The starting design was a nanobody that sat against a mostly helical patch on a DnaB-like helicase N-terminal domain-containing protein from Nostoc.

Target: MIVIPYTYTEEPNFKPDNNRLPPCNTEAEELVLGGIFLDPNAIYQVKDRLRPEHFYIGAHKDIYQACLSVCKKGLPTGGPSGLLHVTSWLSDHDLLARIGGRNKLATLVDRTVSAVNIDSLAGLIIINANRREVIRTANELEYLAYDTQTEWTDICVAFENKTLKRKSAHREENGS

Starting nanobody: EVQLVESGGGLVQAGGSLRLSCVASGINYPLVLMAWYRQPPGNERDWVATIFAGLPTYADSVKGRFTVSRDNAKNTLYLQMNSLEPEDTATYYCWDFFGDIWGQGTLVTVSS

Structure prediction before any mutation:
Amino acid sequence: MIVIPYTYTEEPNFKPDNNRLPPCNTEAEELVLGGIFLDPNAIYQVKDRLRPEHFYIGAHKDIYQACLSVCKKGLPTGGPSGLLHVTSWLSDHDLLARIGGRNKLATLVDRTVSAVNIDSLAGLIIINANRREVIRTANELEYLAYDTQTEWTDICVAFENKTLKRKSAHREENGS
Amino acid sequence: EVQLVESGGGLVQAGGSLRLSCVASGINYPLVLMAWYRQPPGNERDWVATIFAGLPTYADSVKGRFTVSRDNAKNTLYLQMNSLEPEDTATYYCWDFFGDIWGQGTLVTVSS
């Protein structure tokens, strides 16, 4: 019996002839991060429900993790001093080059006009992350169903566990 | 190849004015956080003014006398210095945060 591990990175599904991009809103990701950088306290709009794993773009995930880590230390994440703290954190963790360097951070600030209502943009990020989780679960179940060495009753148990686990996680992430 | 070049320094009498320029060349990213620093003779560099996303801030010692501004079309940062005092004597440096680069500096001397 083959059980697909649940802990995996965001990868293409097992059917490479499917050319659809995963659900994402990269513009919303940029605007949330830019808003956090414009206003020293903007992160408090989102930190209780938006997690690094909700981001589709790996660079955005790492930048947001830096913001959360700086915020956890009681330091601002926005304004000139906040940008210094976040940039230093990324450099200290050998992530600054990987995320696109200081140029990436400058671009995020430049594209953003307001830190107001970034909570609604965070909602768009979370919803698309939830959609990607549903797709991943469906792919895992499809893979399991094609494995003819797996007993039917074991498939039924896996189906129930994977769908109940996804439903519970979805409810916790949305918080509303 | 990103470079910052300051100009406009010189000798001026107390109470006078100067305008410093910092021209950025080779720029391939937005200049959203830039600053002026100064180094008095025999001392460490001191912060003078910052412009972040169009919002200027100033050190207490220059507030009301100095004005930082930026001409986006020319990629040029300005420092207008009015009511100059002998303690403003320093080499003035332009700094770009995101490029982490400094200019070579321009000397301002204020005589009493």
């Amino acid at each position: 019996m083959i059980v697909i591990p649940y802990t995996y990175t965001e990868e293409p599904n097992f059917k490479p002839d499917n050319n659809r991009l995963p659900p994402c809103n990269t513009e919303a990701e940029e605007l949330v991060l830019g808003g956090i950088f414009l206003d020293p306290n903007a992160i408090y709009q989102v930190k209780d429900r938006l997690r690094p794993e909700h981001f589709y773009i790996g660079a955005h995930k790492d930048i947001y993790q830096a913001c959360l880590s700086v915020c956890k230390k009681g330091l601002p994440t926005g304004g000139p001093s906040g940008l210094l703290h976040v940039t230093s954190w990324l450099s200290d963790h050998d992530l600054l080059a990987r995320i696109g360097g200081r140029n990436k951070l400058a671009t995020l600030v430049d594209r953003t006009v307001s830190a107001v209502n970034i909570d609604s943009l965070a909602g768009l990020i979370i919803i698309n992350a939830n959609r990607r989780e549903v797709i991943r679960t469906a792919n895992e179940l499809e893979y399991l169903a094609y494995d003819t060495q797996t007993e039917w009753t074991d498939i039924c148990v896996a189906f129930e566990n994977k769908t109940l686990k996804r439903k519970s996680a979805h409810r916790e992430e949305n918080g509303s | 190849e990103v470079q910052l070049v300051e100009s406009g320094g010189g000798l001026v009498q107390a109470g006078g004015s100067l305008r410093l320029s910092c021209v950025a060349s080779g720029i391939n990213y937005p200049l959203v956080l830039m600053a002026w620093y100064r180094q008095p003779p025999g001392n460490e560099r001191d912060w003078v003014a910052t412009i972040f996303a169009g919002l200027p801030t100033y050190a207490d010692s220059v507030k009301g006398r100095f004005t930082v501004s930026r001409d986006n079309a020319k990629n040029t940062l300005y420092l207008q210095m009015n009511s100059l005092e002998p303690e403003d004597t320093a080499t003035y440096y332009c700094w770009d945060f995101f490029g982490d680069i400094w200019g070579q500096g321009t000397l301002v001397t204020v005589s009493s």

Numbering runs sequentially along each chain, without an antibody scheme. The binder's CDR1 lay across the target's Asn103, Ala106, Val109 and Asp110 and reached Pro80. Its CDR2 covered Gly79, Pro80, Leu83 and Val109, while CDR3 met Leu83, Leu84, Arg102, Leu105 and Ala106. All structures and binding changes here were computed, and none was measured in the lab. Substitutions always refer to the binder.

The first variant was p.Val32Ile, at a CDR1 valine resting on the target's Ala106, Val109 and Asp110. The predicted call was worse than the starting design. No reliable pose emerged, which suggests that valine already filled the space and left no room for another carbon.

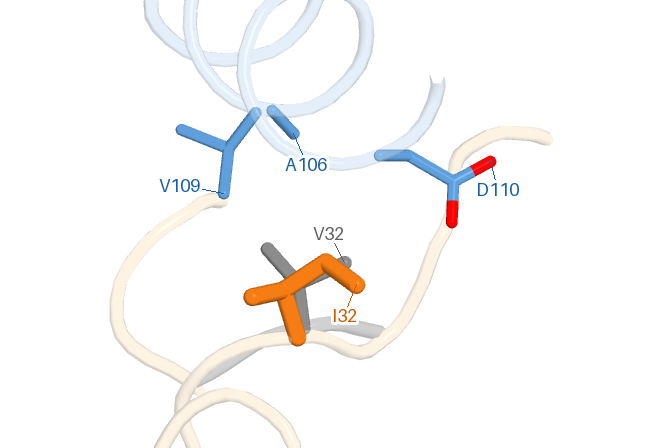
The p.Val32Ile site beside target Ala106, Val109 and Asp110, with the old side chain gray, the new one orange and target residues blue. In every panel, a dashed line is a polar contact in that particular model; the text counts only contacts that most of the models share.

In p.Tyr29Gly, CDR1 lost a ring that had leaned on the target's Asn103. The modelled effect was favorable, and this became the best design so far. Glycine only grazed Asn103, but CDR3 shifted: Phe97 gained packing against the target's Arg102 and Leu105, and Phe98 traded Leu83 and Arg102 for Asn103. The binder's Phe52 also left Leu83. Removing the ring may have let the loops settle differently.

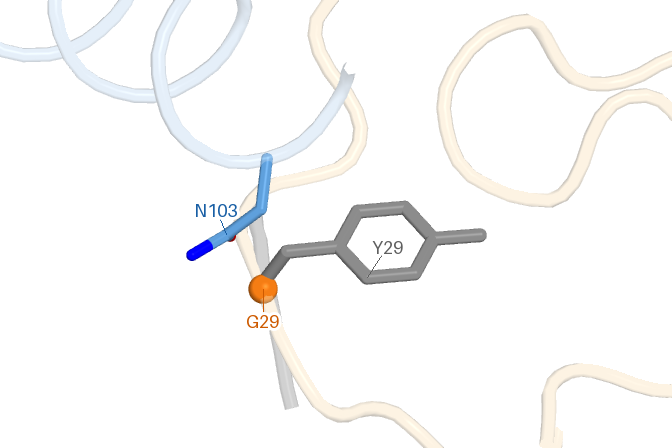
The p.Tyr29Gly site with target Asn103.

Next, p.Gly29Asn put a polar side chain where glycine had just brushed the target's Asn103. It was predicted to underperform the best design so far by a wide margin. No convincing pose was found, so the chance of pairing two amides apparently offered little.

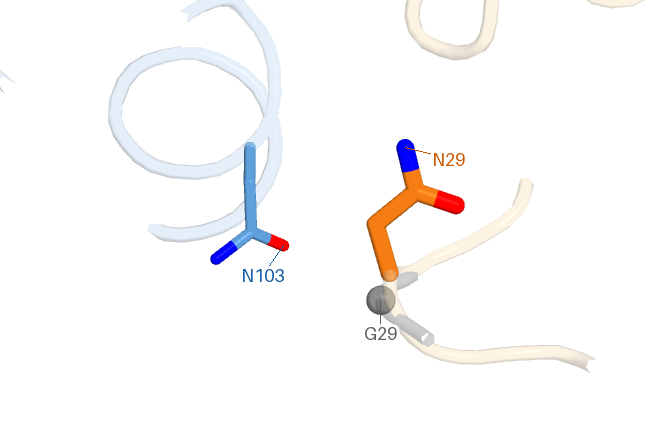
The p.Gly29Asn site with target Asn103.

With p.Gly29Leu, the same lightly touching glycine became hydrophobic. This binder was predicted to be much looser and also lacked a dependable pose. Glycine's small size or backbone freedom probably suited the loop, though the contacts do not explain why the original tyrosine was better tolerated than asparagine or leucine.

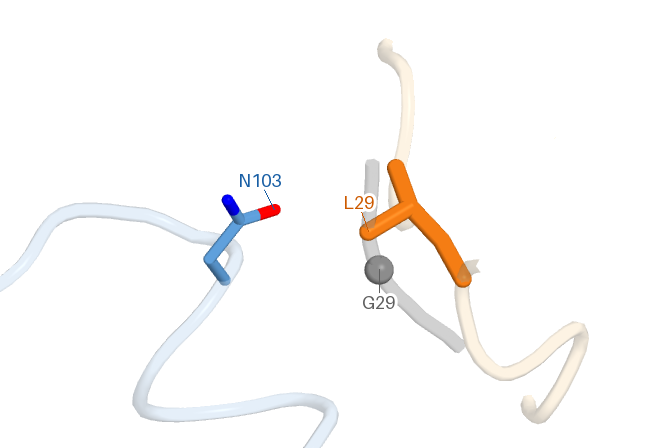
The p.Gly29Leu site with target Asn103.

The substitution p.Leu33Gly removed a CDR1 side chain that lay against the target's Pro80. It was computed to reduce affinity sharply. The complex could not be placed with confidence, perhaps because leucine both covered the proline ring and supported the neighbouring binder loops.

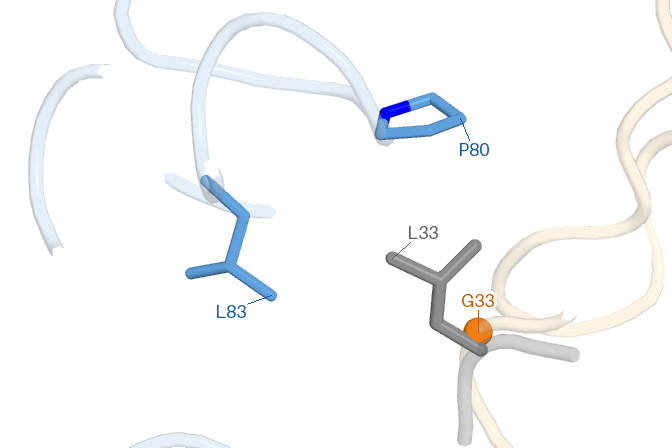
The p.Leu33Gly site with target Pro80 and Leu83.

In CDR2, p.Thr57Ser trimmed a residue with no lasting target contact. The prediction showed essentially no difference, and threonine stayed. Serine made no steady contact either, and a contact between the binder's Thr50 and the target's Pro80 disappeared without evident cost.

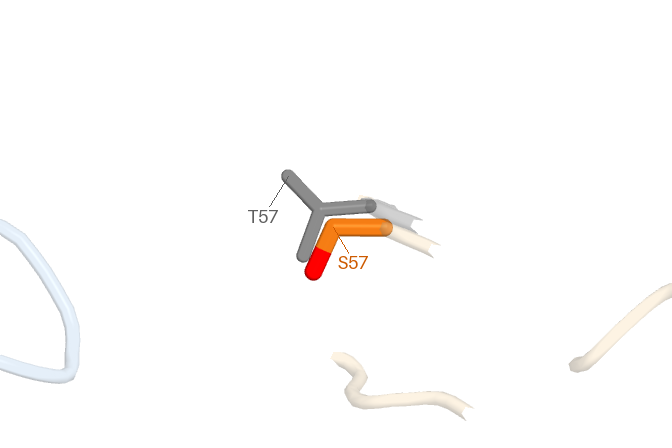
The p.Thr57Ser site, with no target residue close enough to draw.

Then p.Phe52Tyr added a hydroxyl to the CDR2 ring, which by now touched the target's Phe37, Leu38, Gly79, Pro80 and Val109. The computed effect was favorable, and tyrosine was carried forward alongside Gly29. It hydrogen-bonded to the backbone of Phe37 and packed against Gly79, Pro80, Leu83 and Val109, while the Leu38 contact and Thr50's touch on Pro80 were lost. The likely benefit was satisfying a backbone polar group while keeping a ring on the nonpolar surface.

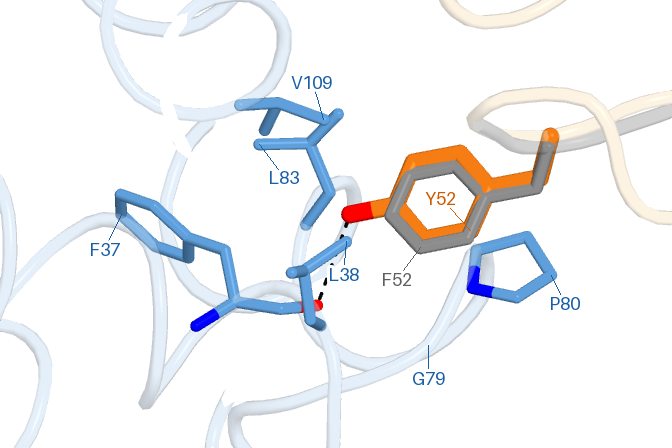
The p.Phe52Tyr site with target Phe37, Leu38, Gly79, Pro80, Leu83 and Val109.

In CDR3, p.Phe98Val shrank a residue whose remaining partner was the target's Asn103. This variant was predicted to outperform the best design so far by a large margin, and replaced it. Valine only skimmed Arg102, Asn103 and Ala106, but other binder residues gained: Asn28 formed a backbone hydrogen bond to Asn103, Pro30 reached Thr107, and Phe97 reached Ala106. The bulky ring had probably been holding them away from the helix.

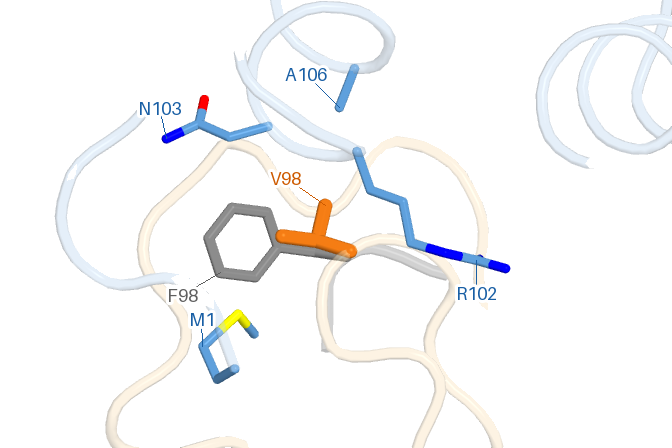
The p.Phe98Val site with target Met1, Arg102, Asn103 and Ala106.

The substitution p.Tyr52Arg exchanged the ring, with its bond to the target's Phe37 and its packing around Pro80, for a long cation. Much looser binding was predicted. There was no trustworthy pose, consistent with a flexible, charged side chain fitting poorly on a largely nonpolar patch.

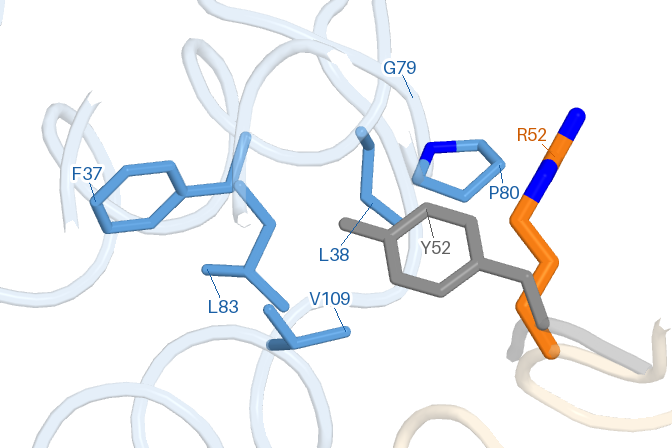
The p.Tyr52Arg variant laid onto the earlier design's pose, with target Phe37, Leu38, Gly79, Pro80, Leu83 and Val109.

With p.Tyr52Asn, that same tyrosine gave way to a short, neutral amide. The change was strongly affinity-reducing in the model. Asparagine made only glancing contact with the target's Gly79, Pro80 and Val109 and lost the bond to Phe37. Hydrogen-bonding ability seemed of little use without the ring's reach and surface.

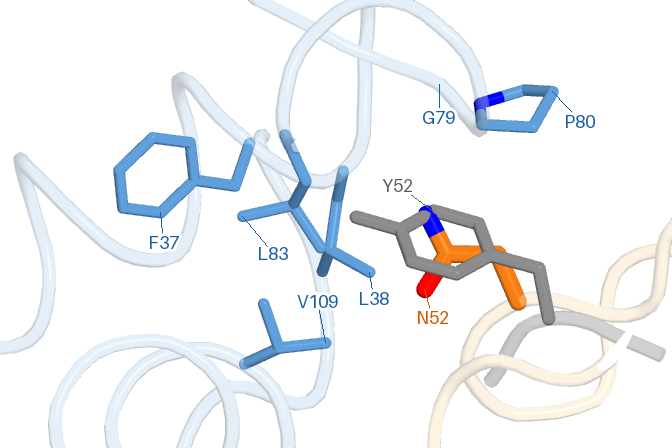
The p.Tyr52Asn site with target Phe37, Leu38, Gly79, Pro80, Leu83 and Val109.

The variant p.Phe97Ser removed the CDR3 ring nestled among the target's Leu83, Leu84, Thr87, Arg102, Leu105 and Ala106, at a residue that also made a backbone hydrogen bond to Arg102. The computed verdict was far worse. No secure pose remained, presumably because serine left this mostly hydrophobic pocket empty.

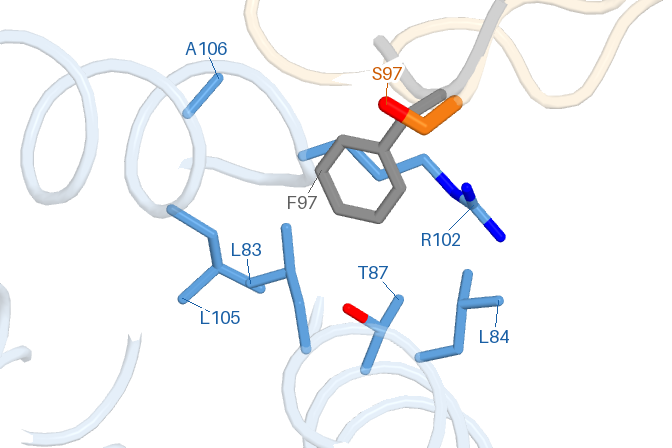
The p.Phe97Ser variant laid onto the earlier design's pose, with target Leu83, Leu84, Thr87, Arg102, Leu105 and Ala106.

In p.Phe97Gln, a longer polar side chain replaced the ring in that pocket. The predicted effect was strongly unfavorable, again without a credible pose. Extra length did not rescue the fit, suggesting that the target's leucines needed a broad nonpolar partner.

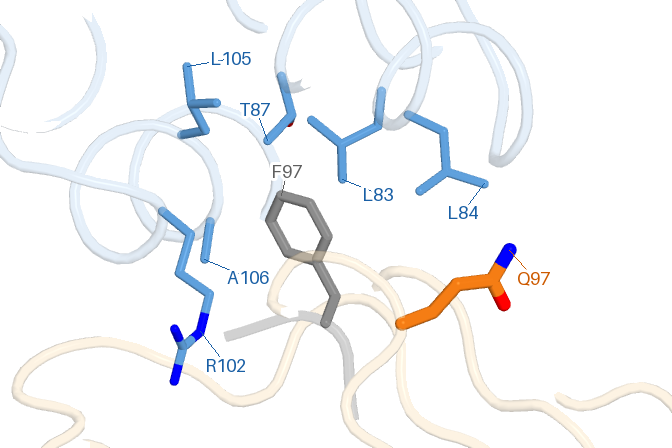
The p.Phe97Gln site with target Leu83, Leu84, Thr87, Arg102, Leu105 and Ala106.

Back in CDR1, p.Asn28Leu altered the residue making a backbone hydrogen bond to the target's Asn103. It performed like the best design so far in the prediction and was not kept. The bond survived, as one would expect if it did not depend on this side chain.

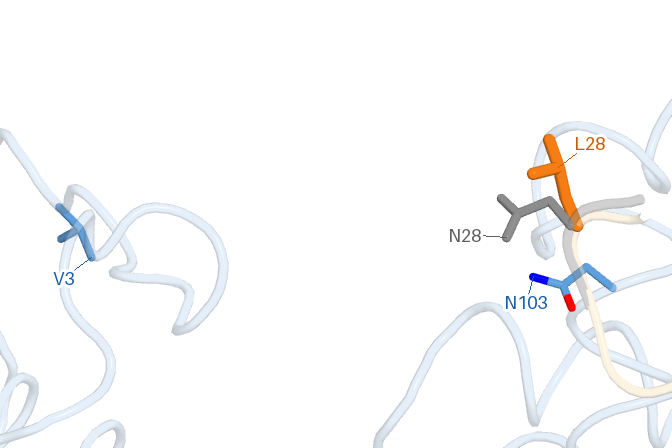
The p.Asn28Leu site with target Val3 and Asn103.

The substitution p.Tyr52Glu put an acid in place of the ring that covered the target's Pro80 and bonded to Phe37. The binder was modelled as far looser. Glutamate scarcely reached Phe37, Gly79, Pro80 and Leu83, and the binder's Thr57 picked up Pro80 as Leu33 lost it. Like arginine and asparagine, it probably could not replace the aromatic surface.

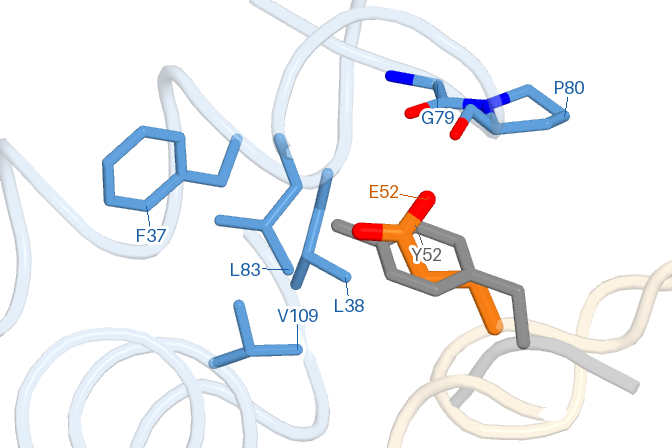
The p.Tyr52Glu site with target Phe37, Leu38, Gly79, Pro80, Leu83 and Val109.

With p.Asn28Phe, a ring replaced the asparagine whose backbone bonded to the target's Asn103. The change was predicted to be affinity-neutral, and asparagine stayed. Phenylalanine held no steady contact, so even that hydrogen bond appeared dispensable.

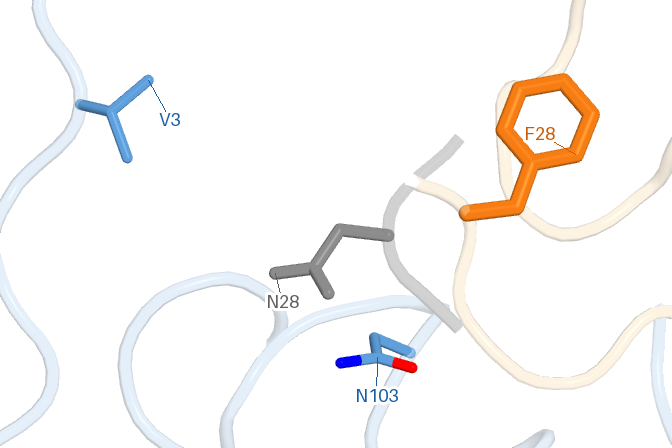
The p.Asn28Phe site with target Val3 and Asn103.

The variant p.Pro30Arg replaced a CDR1 proline seated on the target's Ala106, Thr107 and Asp110. The predicted call was worse. Arginine formed a salt bridge with Asp110 but gave up Ala106 and Thr107. The binder's Asn28 lost its bond to Asn103, against which Val98 now packed. An exposed ion pair apparently did not repay the loss of proline's compact fit and rigidity.

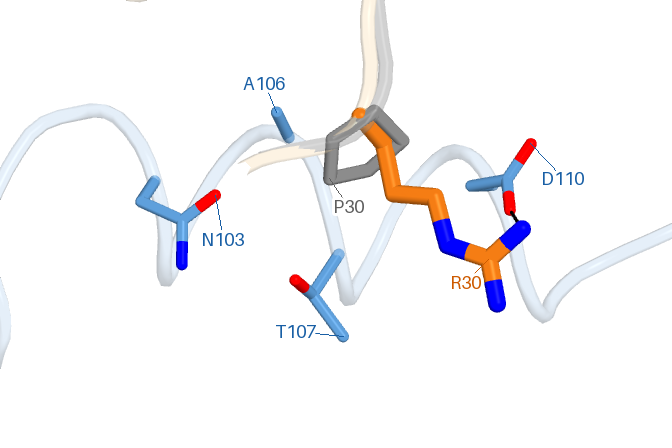
The p.Pro30Arg site with target Asn103, Ala106, Thr107 and Asp110.

The best design overall combined p.Tyr29Gly, p.Phe52Tyr and p.Phe98Val. It was predicted to bind far better than the start, with a confidently modelled interface.

Final nanobody: EVQLVESGGGLVQAGGSLRLSCVASGINGPLVLMAWYRQPPGNERDWVATIYAGLPTYADSVKGRFTVSRDNAKNTLYLQMNSLEPEDTATYYCWDFVGDIWGQGTLVTVSS

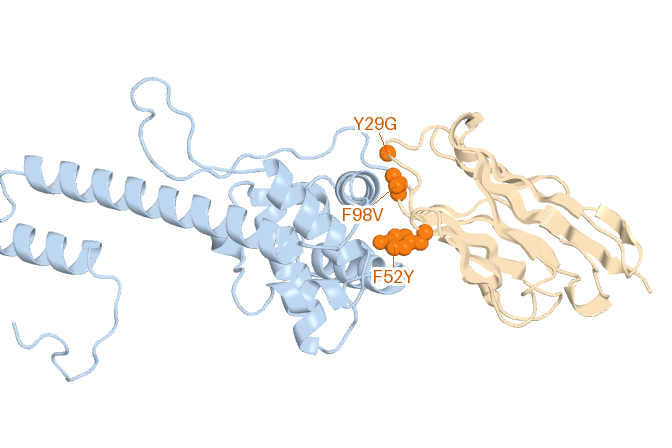
The final complex, with the target pale blue, the binder pale orange and side chains that differ from the start as orange spheres.

For this target, the predictions favor two aromatic anchors. The binder's Phe97 fills the pocket around the target's Leu83, Leu84 and Leu105, and Tyr52 covers Gly79, Pro80, Leu83 and Val109 while bonding to the Phe37 backbone. Around them, the models prefer closely fitted nonpolar residues: Pro30 and Val32 against the helix bearing Ala106, and Leu33 on Pro80. The binder's Trp95 packs against Leu84 and its Asp100 forms a salt bridge with Arg102, though neither was varied.

Near the target's Asn103, the predictions favor little bulk, with glycine at binder position 29 and valine at 98, while positions 28 and 57 tolerated the changes tried. They argue against replacing either anchor with a nonaromatic polar or charged residue, enlarging Val32, stripping Leu33, or trading Pro30's packing for a salt bridge.